The target was the biotin carboxyl carrier protein subunit of acetyl-CoA carboxylase from Bacillales.

Target sequence: MENLTAMMAGSVWKCLVSVGDEISSDQDYVILESMKMEIPHTAPYKCKVVNVFVNEGDFVNEGDSLIQVEKLG

Starting antibody Fv, with heavy (HC) and light (LC) chains each numbered sequentially: VH: QVQLVQSGAEVKKPGASVKVSCKASGYTFTDYGIHWVRQAPGQGLEWMGRIEPLNGIAKYAPRLQDRVTMTRDTSTSTVYMELSSLRSEDTAVYYCARRDPDDDTGLSGFAYWGQGTTVTVSS VL: DVVMTQSPLSLPVTLGQPASISCKSSQSLVYSGGDNSLNWFQQRPGQSPRRLIYKASTLDSGVPDRFSGSGSGTDFTLKISRVEAEDVGVYYCMQALFSPPTFGQGTRLEIK

Modelled complex:
Amino acid sequence: MENLTAMMAGSVWKCLVSVGDEISSDQDYVILESMKMEIPHTAPYKCKVVNVFVNEGDFVNEGDSLIQVEKLG
Amino acid sequence: QVQLVQSGAEVKKPGASVKVSCKASGYTFTDYGIHWVRQAPGQGLEWMGRIEPLNGIAKYAPRLQDRVTMTRDTSTSTVYMELSSLRSEDTAVYYCARRDPDDDTGLSGFAYWGQGTTVTVSS
Amino acid sequence: DVVMTQSPLSLPVTLGQPASISCKSSQSLVYSGGDNSLNWFQQRPGQSPRRLIYKASTLDSGVPDRFSGSGSGTDFTLKISRVEAEDVGVYYCMQALFSPPTFGQGTRLEIK
Repeated sequence: MENLTAMMAGSVWKCLVSVGDEISSDQDYVILESMKMEIPHTAPYKCKVVNVFVNEGDFVNEGDSLIQVEKLG
Repeated sequence: QVQLVQSGAEVKKPGASVKVSCKASGYTFTDYGIHWVRQAPGQGLEWMGRIEPLNGIAKYAPRLQDRVTMTRDTSTSTVYMELSSLRSEDTAVYYCARRDPDDDTGLSGFAYWGQGTTVTVSS
Repeated sequence: DVVMTQSPLSLPVTLGQPASISCKSSQSLVYSGGDNSLNWFQQRPGQSPRRLIYKASTLDSGVPDRFSGSGSGTDFTLKISRVEAEDVGVYYCMQALFSPPTFGQGTRLEIK
């Protein structure tokens, strides 16, 4: 199990996954907004979402956990 | 020996559509997204979008969103990019590309590229 | 969109001499851990792009060590310590931190 974390500070613009989802490499799971720009956060590998720590509208700091995943395959 | 092999060159009239294929081999097709990047003659590179083969979900560049569709066929390990309402400025080489398996962030660009498909739009 | 600006756009070089290409981004490309989302590609005449460098300074597998990358934030440099005939082509920088991913306009390297 691994926590996927924010690459920089920002507001959660979109949360695109729910607990139980299977997602592929390159799939967006959270999109942050900072400085009026979108910073997509993509899965680094095929995985299953086991926890979601954020809601749309939340502010996060760099390094904050966004979701928890279990690597598949 | 990751390979991305694209369909052959196309000549189209303005207003038509083109569908370019990209067949993947040498890895598990559903494990990685396939991106499309195009290059107009004598010009730089433009990202068009990406499709995830596992679930068929695509994300498109906003400038092309109304005209591009990406699909996949998991039984043949093939991704398709279709561009509609073609204009002369769509004349370009179209590439499919995939990221590095060792890239934990998805931020390191594209390690593997198809050979390119030339699409010419002329009246 | 993040604008990636390369200079020079045309770079004639004598065989065996060094070459240097600049890439500047309109936004800082630093992300968590201090890494930079700056990638370099080479496109030889008539070929597909080939990644040379990722994370600003990490050399891709199979790329000769005469290539190196440096820089952080908004200013990045690709260097070739001794240019060879096979290095002829166009070089692109690319950022993937901000959506959409964007490329520099390219630097054409030629042997003079």

All structures and binding effects described here are computed estimates that await experimental testing.

The first mutant combined HC R99Q, HC G106S and LC F98L. HC R99 had formed a salt bridge with target D26, HC G106 had grazed target T42, and LC F98 had rested against target M8, M37 and I39. Predicted binding was far weaker than for the parent sequence. No reliable pose emerged, possibly because a charge pair and an aromatic contact were removed together.

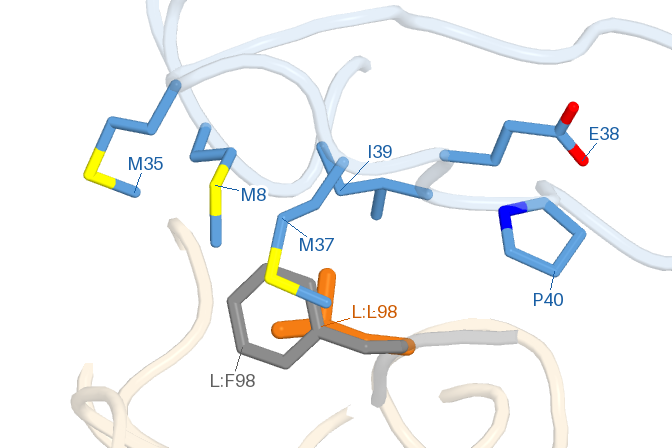
LC F98L overlaid on the parent pose near target M8, M37 and I39, with the old side chain gray, the new one orange and target residues blue. Dashes in these pictures mark polar contacts in a single prediction; the description keeps to bonds found in a majority of the models.

HC T105V was paired with LC S32D. The threonine had brushed target T42 and P44, while the serine had contacted target M7 and E62, sharing a backbone hydrogen bond with the former. Computed binding was essentially unchanged, and the parent sequence was retained. The aspartate kept that bond, and new hydrogen bonds may have offset its like charge near target E62.

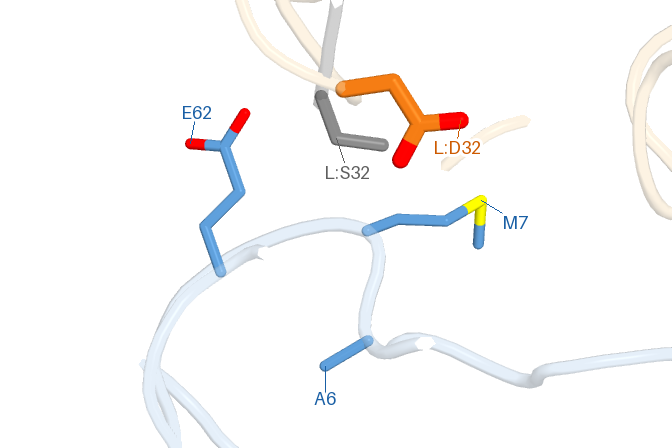
LC S32D beside target A6, M7 and E62.

HC E52D, N55S and G106Q replaced two residues contacting target Q27 and the glycine near target T42. This mutant was predicted to bind more tightly and became the parent sequence. HC S55 lost the hydrogen bond to target Q27, but HC D52 gained one to target S24, and HC Q106 reached target T42 and the P40 backbone. These gains probably outweighed the loss.

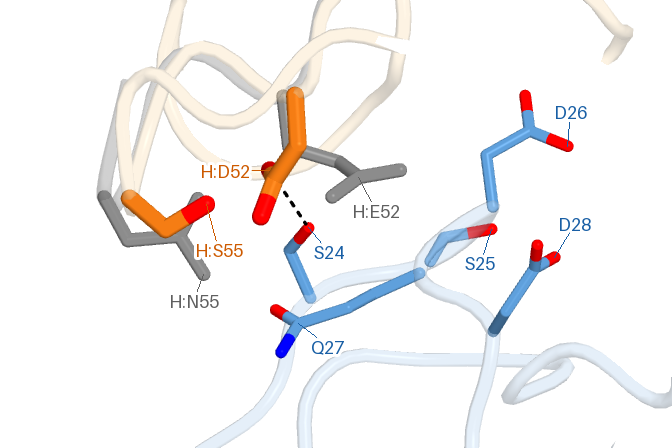
HC E52D and N55S with target S24 and Q27.

HC D104Q altered a residue with no steady partner, and LC S99G one that touched target P40 and paired its backbone with target E38. The combination was computed to be favorable and was carried forward. Glycine preserved the backbone bond, while glutamine lightly touched target P44 and Y45. Such sparse contacts did not explain the gain.

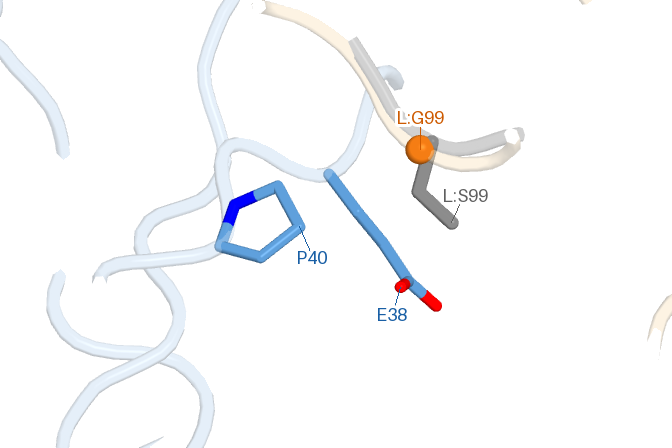
LC S99G beside target E38 and P40.

Next came HC G33N, R99G and Q106T. The glycine had bonded to the target S25 backbone, the arginine to target S25 and D26, and the glutamine to target T42. Computed binding went down sharply. The complex could not be modelled reliably, perhaps because several polar anchors were disturbed at once.

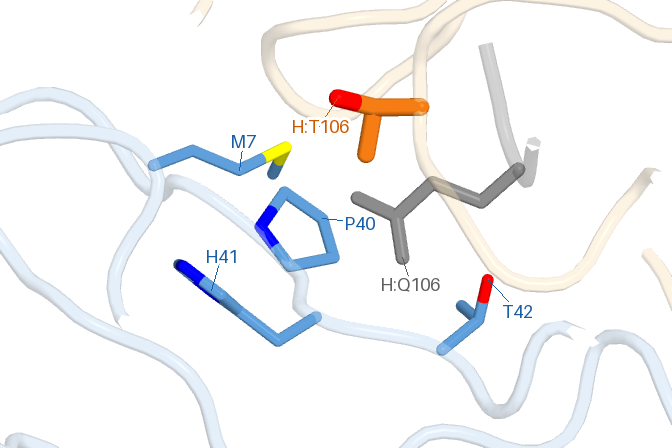
HC Q106T overlaid on the parent pose near target P40, H41 and T42.

HC R99H, LC F98I and LC G99D changed the partners of target D26, the M8/M37/I39 patch and the E38 backbone, respectively. They were predicted to destabilize the complex severely, leaving its geometry uncertain. Histidine, shorter than arginine and mostly neutral, would plausibly complement target D26 poorly.

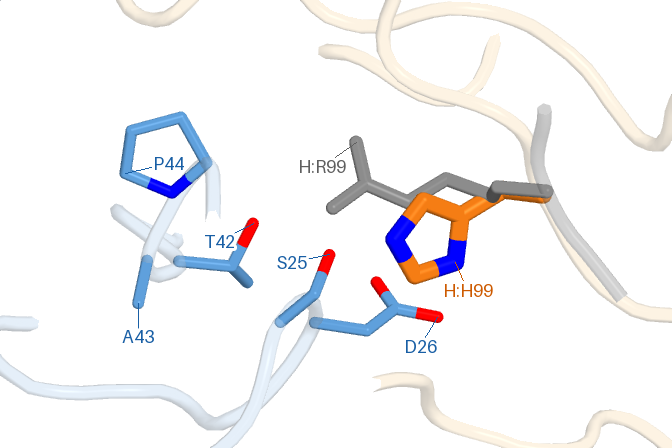
HC R99H placed on the parent pose near target S25 and D26.

Two of these swaps, HC Q106T and LC F98I, recurred together, replacing the partners of target T42 and the same hydrophobic patch. Predicted binding was weaker. Threonine still bonded to target T42 but no longer to its backbone, and isoleucine kept target M37 and I39 but lost M8. Shorter reach at either site could have been responsible.

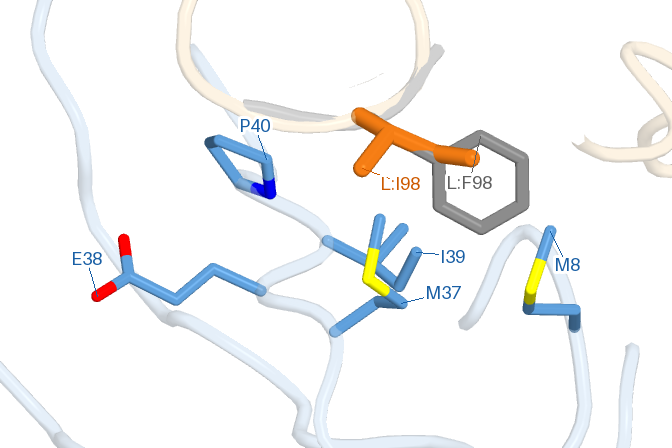
LC F98I with target M8, M37 and I39.

In HC D52P, LC Y31N and LC F98P, the aspartate had contacted target S24 and Q27, the tyrosine target M7, and the phenylalanine the hydrophobic patch. The set was computed to be highly unfavorable. No dependable structure resulted, although losing two aromatic rings and constraining two loops with proline were both plausible causes.

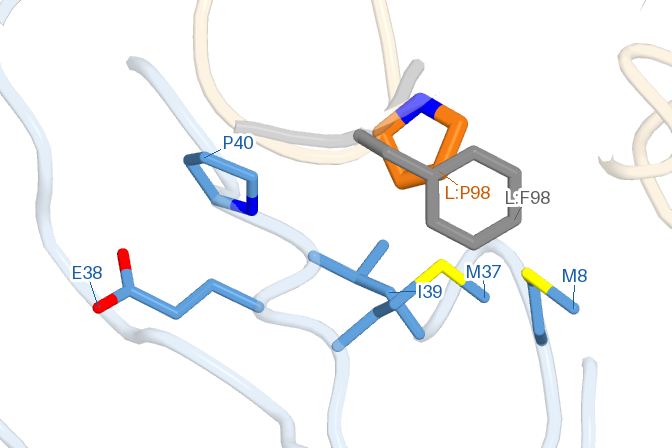
LC F98P overlaid on the parent pose near target M8, M37 and I39.

Another mutant carried HC K59E with LC S32D and F98T. The lysine had formed a salt bridge with target D28, the serine had touched target M7 and E62, and the phenylalanine had covered the hydrophobic patch. It was predicted to bind much more weakly. Its pose was unresolved, but acids facing target acids may have compounded the loss of the ring.

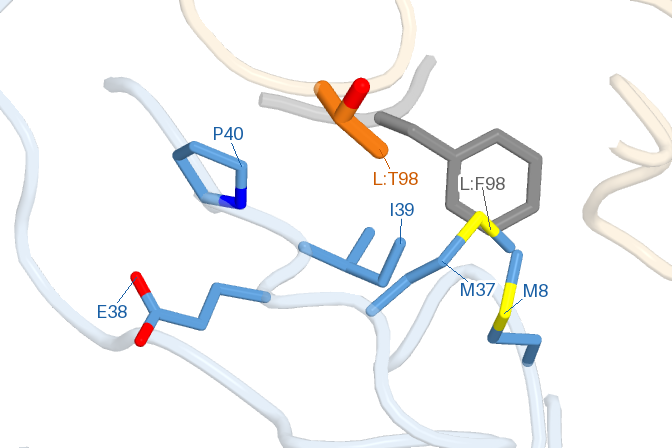
LC F98T with target M8, M37 and I39.

HC L54F and Q104L replaced a leucine nestled among target E22, I23, S24 and K46 and a glutamine skimming target P44 and Y45. Computed binding went down. Although HC L104 and Q106 gained contact with target P44, HC F54 retained only target S24, suggesting that the ring fitted the leucine's site poorly.

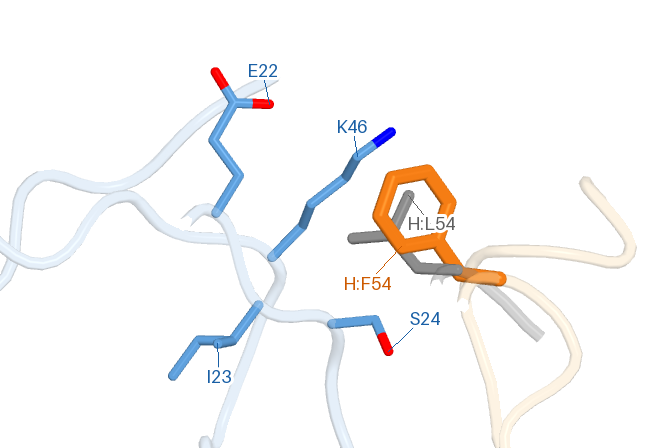
HC L54F with target E22, I23, S24 and K46.

HC G33S, HC Q104T and LC Y31E involved residues that had, respectively, bonded to the target S25 backbone, grazed target P44 and Y45, and leaned on target M7. The swaps were predicted to destabilize the complex. HC S33 touched target D26 instead of making the backbone bond, and HC T104 had no steady partner. LC E31 still met target M7, but HC L107 did not. The missing bond and poorer cover for the methionine were likely contributors.

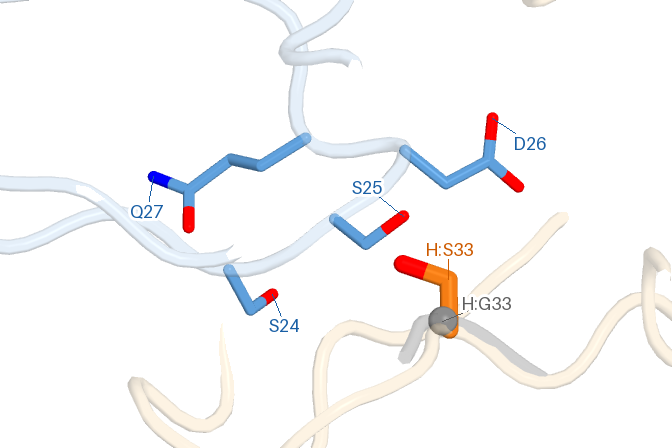
HC G33S beside target S25 and D26.

HC Y32E, HC S55F and LC S32G followed. The tyrosine had lain against target S25, the HC serine near target Q27, and the LC serine against target M7 and E62. Predicted binding was weaker. HC E32 bonded to target S25 and HC F55 reached target E22 and I23, yet HC D31 and G33 both lost backbone bonds to target S25, which may have mattered more.

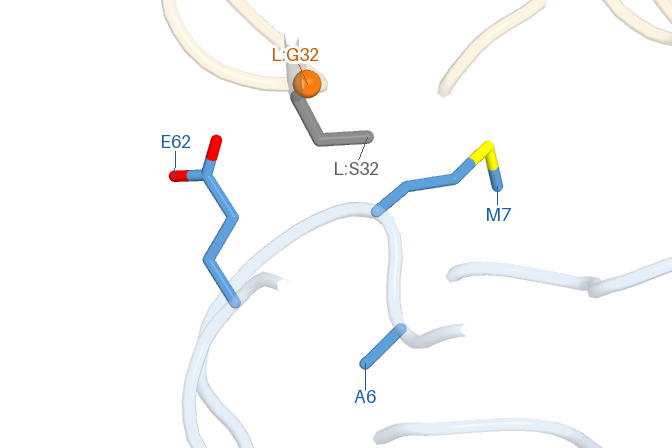
LC S32G beside target A6, M7 and E62.

HC K59S, LC S32T and LC G99I changed the salt-bridge partner of target D28 and the backbone partners of target M7 and E38. Computed binding went down steeply. The salt bridge disappeared, and threonine bonded to target M7 without the backbone pairing. Isoleucine kept its pairing and added contacts with target I31 and P40, apparently too little to compensate.

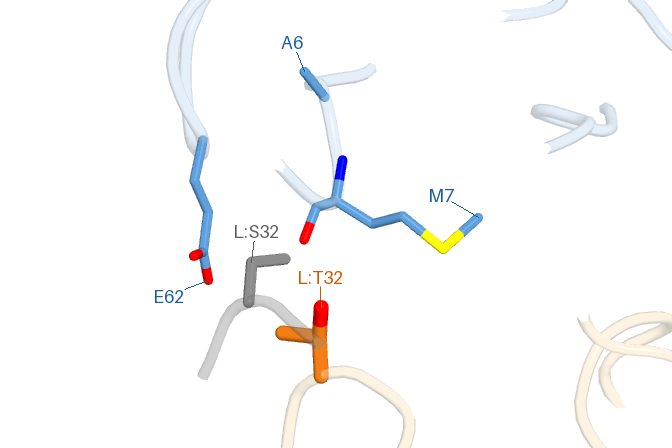
LC S32T beside target A6, M7 and E62.

HC R99N, HC Q106T and LC S32K replaced residues bonded to target S25 and D26, T42, and M7, respectively. The mutant was predicted to bind far more weakly and had no credible pose. Lost positive charge beside target D26 was again a possible cause, though it was not isolated.

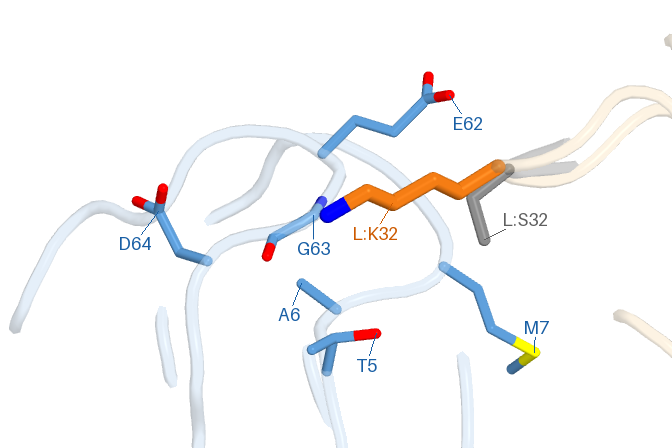
LC S32K placed on the parent pose near target M7, E62 and D64.

HC S55D and Q106T altered a marginal contact with target Q27 and the hydrogen bonds to target T42. The pair was computed to be unfavorable. Aspartate gained no contacts, while threonine touched target T42 and P44 but again missed the T42 backbone, suggesting that glutamine's length was useful.

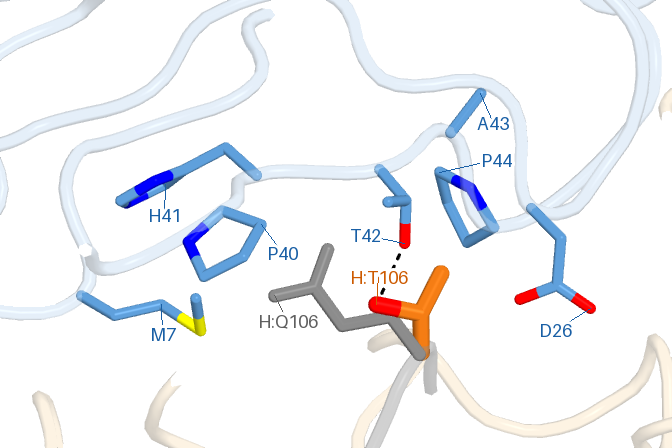
HC Q106T with target T42 and P44.

Among HC R99K, T105S and F110M, only the arginine had steady contacts, with target S25 and D26. Predicted binding was stronger, and this mutant became the parent sequence. Lysine stayed against target D26 without a salt bridge, serine grazed target P44, and methionine had no steady partner. HC T30 gained a hydrogen bond to target K46 and LC L97 met target M8, although HC K59 lost its bridge to target D28. Retaining positive charge may have made lysine tolerable while the interface readjusted.

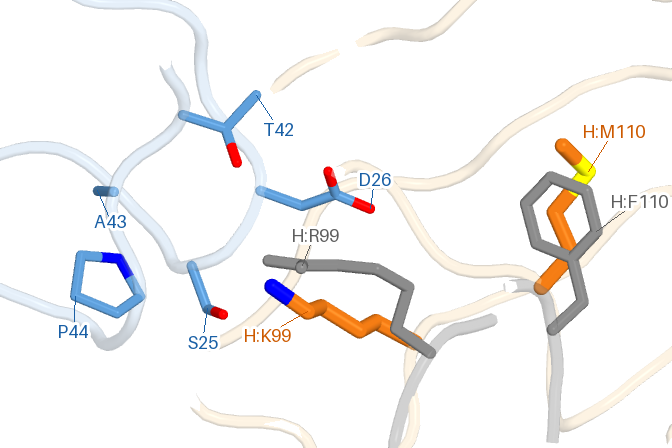
HC R99K and F110M with target S25, D26 and P44.

HC T30H, D52G and D100S removed side chains bonded to target K46 and S24 and an aspartate with no steady contact. Computed binding went up, and the swaps were kept. The backbones of HC H30 and L54 now bonded to target S24, with HC P53 packed against it. Glycine may have let its loop settle closer, and shedding two acids may have suited this acidic surface.

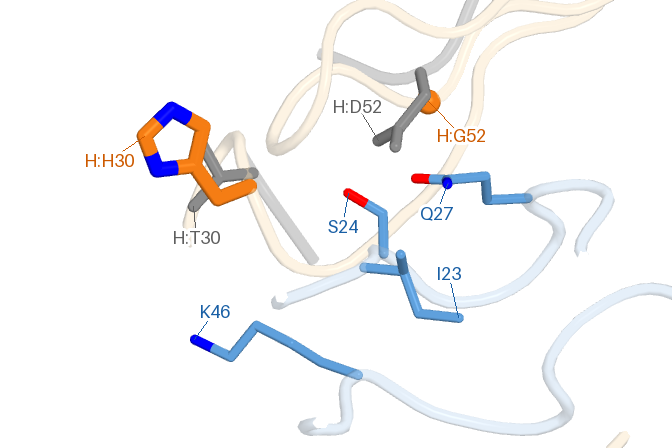
HC D52G and T30H with target S24, Q27 and K46.

This last mutant was the best overall and was predicted to bind far more tightly than the starting antibody. It carried HC T30H, E52G, N55S, R99K, D100S, D104Q, T105S, G106Q and F110M, together with LC S99G.

Final sequence: VH: QVQLVQSGAEVKKPGASVKVSCKASGYTFHDYGIHWVRQAPGQGLEWMGRIGPLSGIAKYAPRLQDRVTMTRDTSTSTVYMELSSLRSEDTAVYYCARKSPDDQSQLSGMAYWGQGTTVTVSS VL: DVVMTQSPLSLPVTLGQPASISCKSSQSLVYSGGDNSLNWFQQRPGQSPRRLIYKASTLDSGVPDRFSGSGSGTDFTLKISRVEAEDVGVYYCMQALFGPPTFGQGTRLEIK

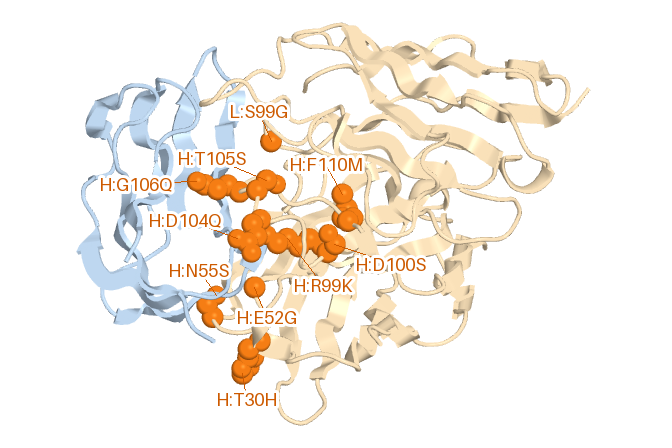
The final complex, with the target pale blue, the binder pale orange and side chains differing from the start shown as orange spheres.

Because swaps always came in groups, preferences at single positions remained inferences. Around target S24 to D28, the predictions favored backbone hydrogen bonds, glycine at HC 33 and 52, leucine at HC 54, and positive side chains at HC 50, 59 and 99, with HC K59 ultimately pairing with target E38. They also favored a long polar glutamine at HC 106 near target T42, aromatic rings at LC 31 and 98 against the target's methionines, and small residues at LC 32 and 99 pairing with the backbones of target M7 and E38. They disfavored combinations that removed the positive charge at HC 59 or 99, replaced LC F98, or traded backbone hydrogen bonds for extra side-chain bulk.